# Editing a nanobody against the mRNA interferase MazF6

The target is the mRNA interferase MazF6 from Gimesia panareensis.

Target sequence: MQRSDVILVEIPYVGAAGSKIRPALVMQNDVLNAQLNETIIAEITSNTRQRFRDNNVLIEITTSEGRATGLLSDSLVRGNRLHTVPQSDIQRVIGSLSDSLMQQVEAAVNNALDC

Starting nanobody sequence: QVQLQESGGGLVQAGGSLRLSCAASERNLSEYQMGWFRQGPGKEREFAAAIFWDDGLAYYADSVKGRFTISRDNDKNTVYLQMNSLKPDDTAVYYCAARKYARSGGKKPTFGDPYWGQGTQVTVSS

This is the structural model for those sequences.
Amino acid sequence: MQRSDVILVEIPYVGAAGSKIRPALVMQNDVLNAQLNETIIAEITSNTRQRFRDNNVLIEITTSEGRATGLLSDSLVRGNRLHTVPQSDIQRVIGSLSDSLMQQVEAAVNNALDC
Amino acid sequence: QVQLQESGGGLVQAGGSLRLSCAASERNLSEYQMGWFRQGPGKEREFAAAIFWDDGLAYYADSVKGRFTISRDNDKNTVYLQMNSLKPDDTAVYYCAARKYARSGGKKPTFGDPYWGQGTQVTVSS
């Protein structure tokens, strides 16, 4: 996998045995992705109620850029929901963001981090 | 061209369970992702659950996590949605969907346009 990939990643369930598979965006640069056993991801949610917050980026699956993500519904990339995860927890790459969408995500993360 | 037929919907009280089935006309589903979507009254159709046929990898919308389970039966070319702890907000027409995907020698899959079933009504009374 590479930076900008949309992935399905395993996250352990809170309060139950097993784990939850969720969509996420790979944010870590590819030099580090090649060198480390972990990567940095941003959460993706199908709950678009907070779509106007500047820490979120809307992906509309009816657009050509949205179809390329492999997501099954309109979704938000949440720039304030960053996680370090083992690369072994990545189950499947389902698509990627365009450069334009990645620039919007970078801005959303900067907004969340006040950079 | 894939034909999908849902069944198993009905009326159930809150806290109850239902199991939906979706039979597919395609004999070889190994290159398909199958899924369930739902459309409640006055709402847009929303994703609920999906499964990759080849390895059984499944994932869910946040609204159904821990309550719904998607599974498949290779012998019957059928995908299931087990719905537990049902809430009135789960009332919807549930649609089965299928899309073909191809992996090139590269890393990113290509997805085809989805095929849709006609839907089955689930009504959860309070």

All structures and effects on binding described here are computed by a model rather than measured.

## CDR2 and the surface around target Leu8

The first variant carries Phe52Tyr in the binder's CDR2, and its predicted engagement with the target fades relative to the starting design, which remains the running best. Phe52 rests against target Leu8 and Arg92, whereas the tyrosine keeps Arg92 and exchanges Leu8 for Ile94. Among other shifts, binder Asp62 loses its salt bridge to target Arg22, and binder Arg99 leaves target Leu72. The added hydroxyl may be hard to accommodate without disturbing the wider fit.

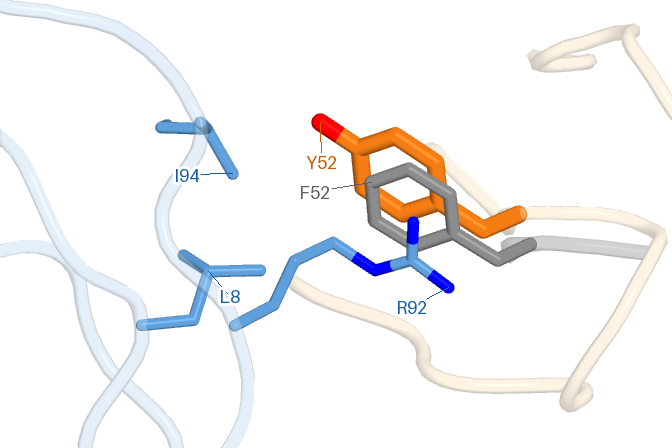
Phe52Tyr is shown with the old side chain in gray, the new one in orange, and target Leu8, Arg92 and Ile94 in blue. These views use one predicted model apiece and draw its polar contacts as dashes; the text goes by what most predictions agree on, which may be fewer bonds.

Tyr59Asp, also in CDR2, is evaluated for its effect on binding, and the computed call is unfavorable. Tyr59 spans three hydrophobic target residues, Leu8, Ile21 and Leu72, of which aspartate reaches only Leu8. A short, charged side chain probably covers this patch poorly, and a new hydrogen bond from binder Lys65 to the target's Ile21 backbone does not make up the difference.

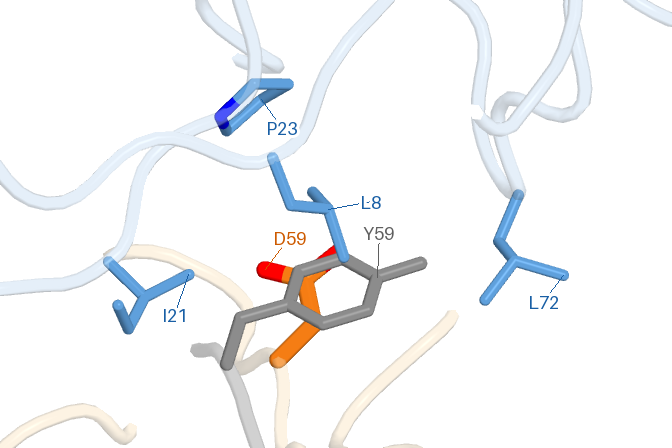
Tyr59Asp is shown beside target Leu8, Ile21, Pro23 and Leu72.

The Tyr59Leu variant looks like a step backward in the model. Leucine likewise retains only target Leu8, and binder Arg99 loses its contact with target Leu72. Since leucine is nonpolar, the result suggests that position 59 needs the reach and breadth of a ring as well as hydrophobicity.

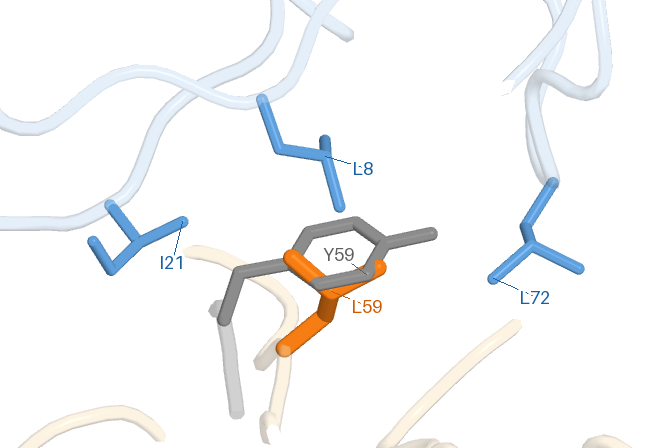
Tyr59Leu is shown beside target Leu8, Ile21 and Leu72.

## The target's Gly70 to Ser73 loop and nearby strands

With Arg99Gln in CDR3, predicted affinity sinks below the running best. Binder Arg99 donates a hydrogen bond to the backbone of target Gly70 while lying against Leu72. The shorter glutamine keeps only the Leu72 contact. Binder Gln33 picks up a bond to Gly70, but this apparently does not replace what arginine supplies.

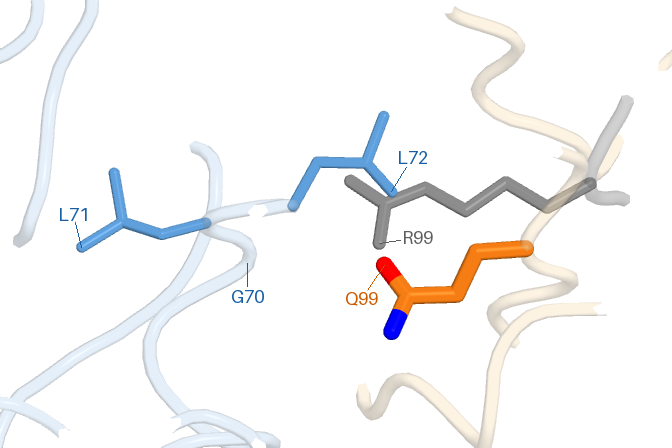
Arg99Gln is shown with target Gly70, Leu71 and Leu72.

Arg99Leu gives a binder expected to be far looser than the running best. The leucine side chain cannot bond to target Gly70 and only grazes Leu72, and no other residue steps in. Losing both of arginine's roles may explain why the penalty exceeds that of glutamine.

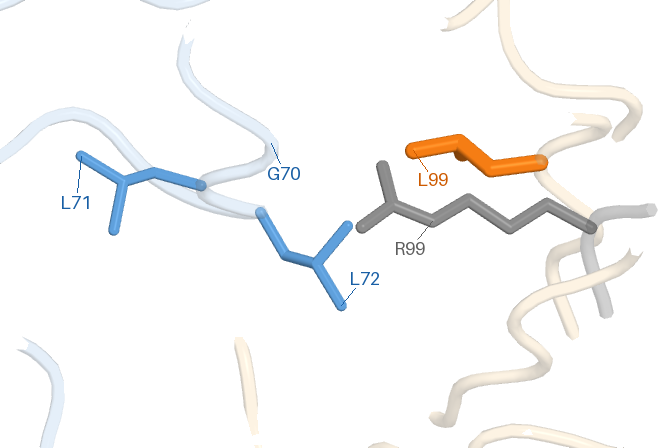
Arg99Leu is shown with target Gly70, Leu71 and Leu72.

The Tyr59Trp variant's modelled engagement remains about steady, and the edit is not kept. Tryptophan holds target Leu8 and Leu72 and trades Ile21 for Ile94, while binder Phe52 moves from Leu8 to Ile94. Set against aspartate and leucine, this supports a preference for a large aromatic side chain at position 59, with no evident reward for a second ring.

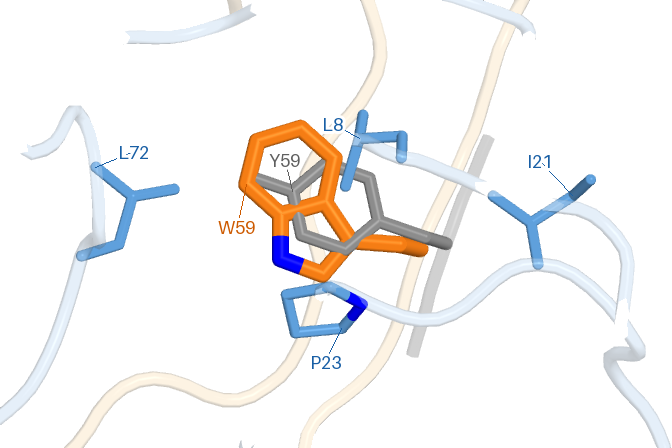
Tyr59Trp is shown among target Leu8, Ile21, Pro23 and Leu72.

For Asp55Thr in CDR2, the predicted effect on binding is unfavorable. The binder's salt bridge to target Arg92 becomes a hydrogen bond from an uncharged side chain, and binder Pro109 loses contact with target Ile94. Binder Phe37, Phe47 and Phe52 gain some packing, so the decline suggests that the negative charge beside Arg92 is valuable.

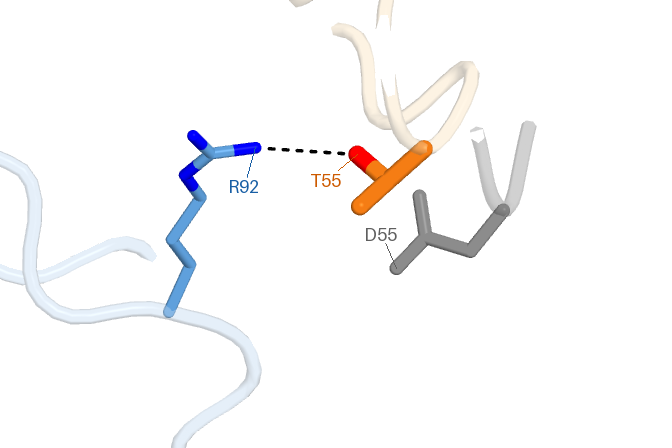
Asp55Thr is shown next to target Arg92.

Ala50Ser, in CDR2, looks like a wash in the prediction, leaving the starting design as the running best. Both alanine and serine merely brush target Leu72, and the hydroxyl finds no target partner. Binder Lys65 is no longer close to the like charge of target Lys20, without apparent benefit.

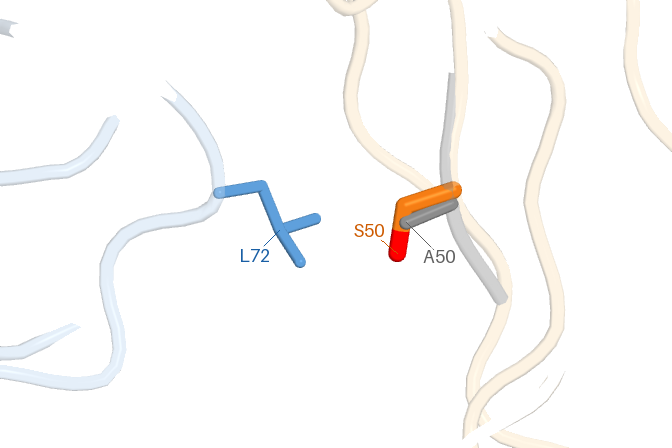
Ala50Ser is shown next to target Leu72.

## Along the target's Gln91 to Ser96 strand

With Phe111Trp in CDR3, predicted affinity rises above the running best, and the edit is carried forward. Phe111 lies against target Gly70 and Ile94. Tryptophan preserves both contacts and adds a hydrogen bond to the Ile94 backbone. Its indole NH is a donor that phenylalanine lacks, so the gain plausibly comes from satisfying a backbone carbonyl while retaining aromatic packing.

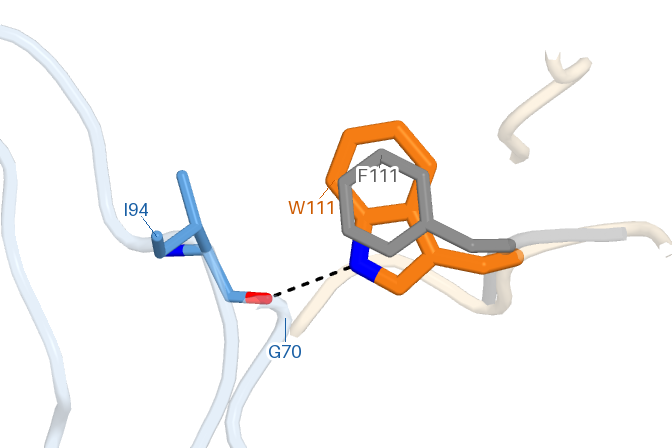
Phe111Trp is shown with target Gly70 and Ile94.

Phe52Tyr, now made alongside Trp111, yields a binder computed to be far looser than the running best. Tyrosine touches target Leu8 and Arg92 just as phenylalanine does, and binder Tyr59 gains target Pro23, but Trp111 loses its packing against target Ile94. The cost may therefore be indirect: in both backgrounds, the hydroxyl comes with lost contacts elsewhere.

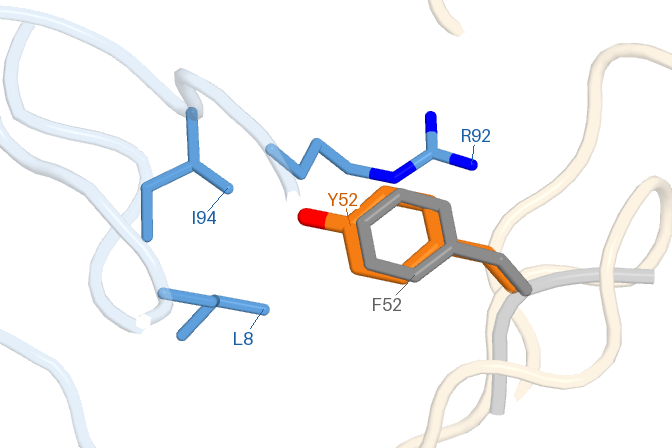
Phe52Tyr is shown near target Leu8, Arg92 and Ile94.

The Lys108Tyr variant, edited in CDR3, is expected to engage the target about as well as the running best, so lysine stays. Here Lys108 rests on target Gly95 and Ser96. Tyrosine adds contacts with Val93 and Asp5, including a hydrogen bond to the latter, and binder Lys107 reaches target Gln2. The richer contacts do not explain the level outcome.

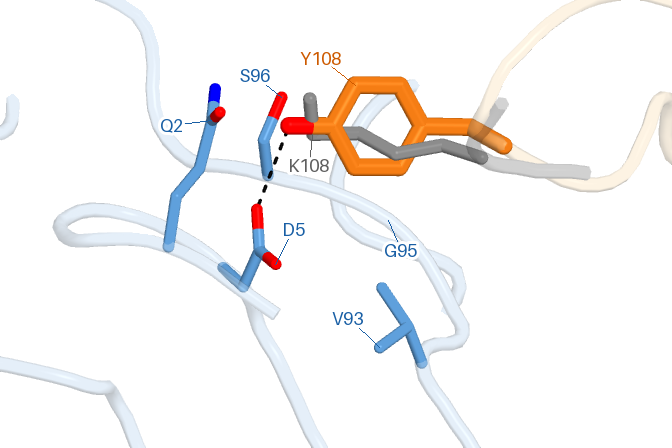
Lys108Tyr is shown with target Gln2, Asp5, Val93, Gly95 and Ser96.

## The binder's loops around target Leu72 and Arg92

Gln33Val in CDR1 receives a strongly unfavorable prediction for binding. Glutamine only skims target Leu72, and valine has no lasting target contact. However, binder Arg99 loses both its bond to target Gly70 and its contact with Leu72. Gln33 therefore seems to help position the arginine, a supporting role that its own target contacts would not reveal.

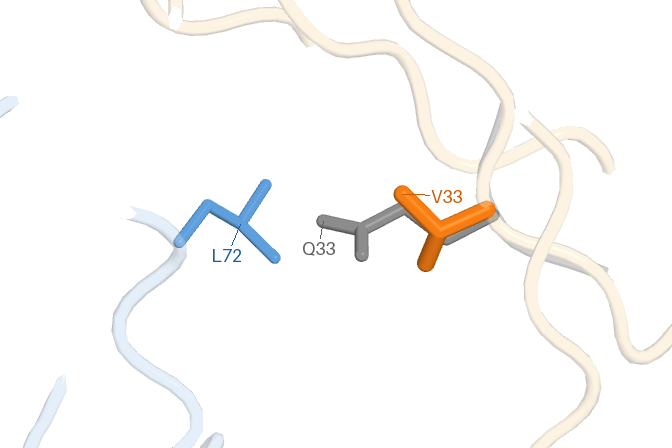
Gln33Val is shown near target Leu72.

Ala102Thr in CDR3 appears to make little difference in the model and is not retained. Neither side chain touches the target consistently, which probably explains why the substitution is tolerated.

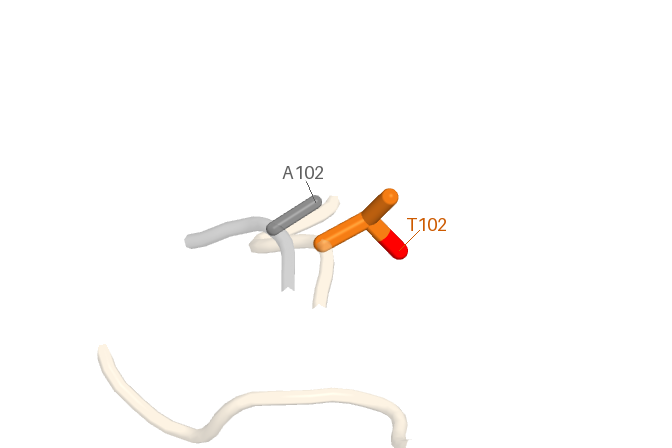
Ala102Thr is shown with no target residue near enough to be drawn.

With Leu57Tyr in CDR2, predicted affinity falls far below the running best. In that design Leu57 meets target Leu8, Ile21 and Gln91, whereas tyrosine keeps only the last two. The longer, rigid side chain may fit poorly where branched leucine reaches Leu8, although that loss alone hardly accounts for so large a decline.

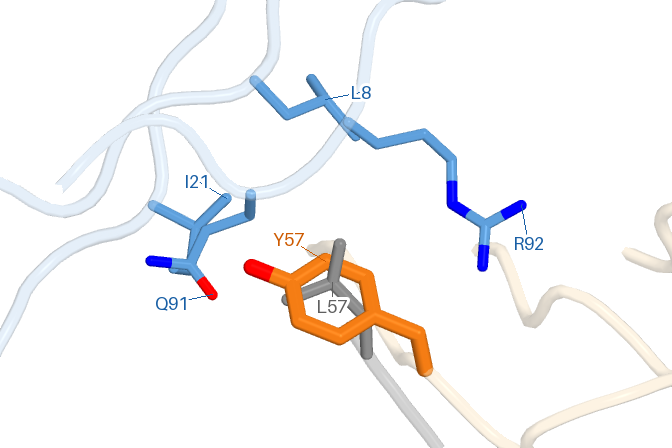
Leu57Tyr is shown among target Leu8, Ile21, Gln91 and Arg92.

Arg103Leu in CDR3 gives a binder predicted to be tighter than the running best, and the edit is kept. Binder Arg103 places a positive charge near target Arg92, while leucine makes no persistent target contact. The improvement most plausibly reflects relief of repulsion, perhaps helped by a new contact between binder Lys108 and target Val93.

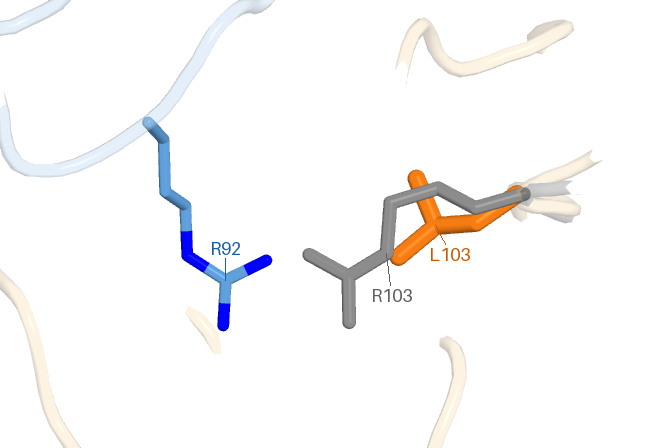
Arg103Leu is shown near target Arg92.

## The interface as a whole

The overall best design combines Phe111Trp and Arg103Leu. It is predicted to bind better than the starting nanobody, and its interface is modelled with confidence.

Final sequence: QVQLQESGGGLVQAGGSLRLSCAASERNLSEYQMGWFRQGPGKEREFAAAIFWDDGLAYYADSVKGRFTISRDNDKNTVYLQMNSLKPDDTAVYYCAARKYALSGGKKPTWGDPYWGQGTQVTVSS

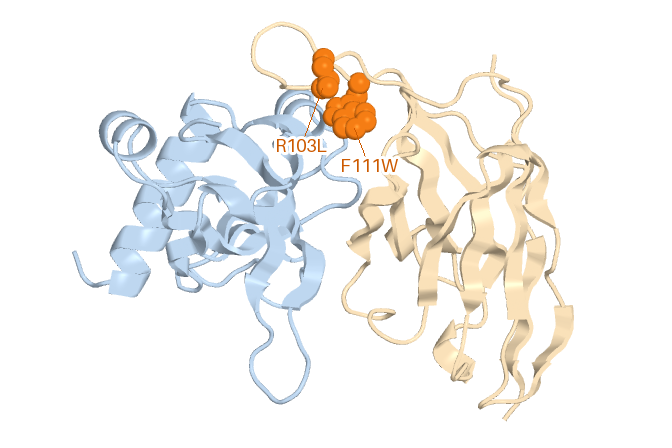
The final complex is shown with the target in pale blue, the binder in pale orange, and the Phe111Trp and Arg103Leu side chains as orange spheres.

The predictions favor well-fitted nonpolar cover for target Leu8 and Ile21: phenylalanine at binder position 52, leucine at 57, and tyrosine or tryptophan at 59. At the target's Gly70 and Leu72, they favor binder Arg99, apparently supported by Gln33, with the unedited framework residues Phe37 and Phe47 also lying against Leu72. Binder position 111 does best with an aromatic side chain that can also donate a hydrogen bond to the target's Ile94 backbone. Target Arg92 is met by the binder's acidic Asp54 and Asp55 and by a hydrogen bond from Tyr101.

The same predictions argue against a positive charge at binder position 103, loss of the acid at 55, tyrosine at 52 or 57, smaller nonaromatic side chains at 59, and edits that remove or dislodge Arg99. Positions 50, 102 and 108 tolerate the substitutions tried, with no predicted gain in binding.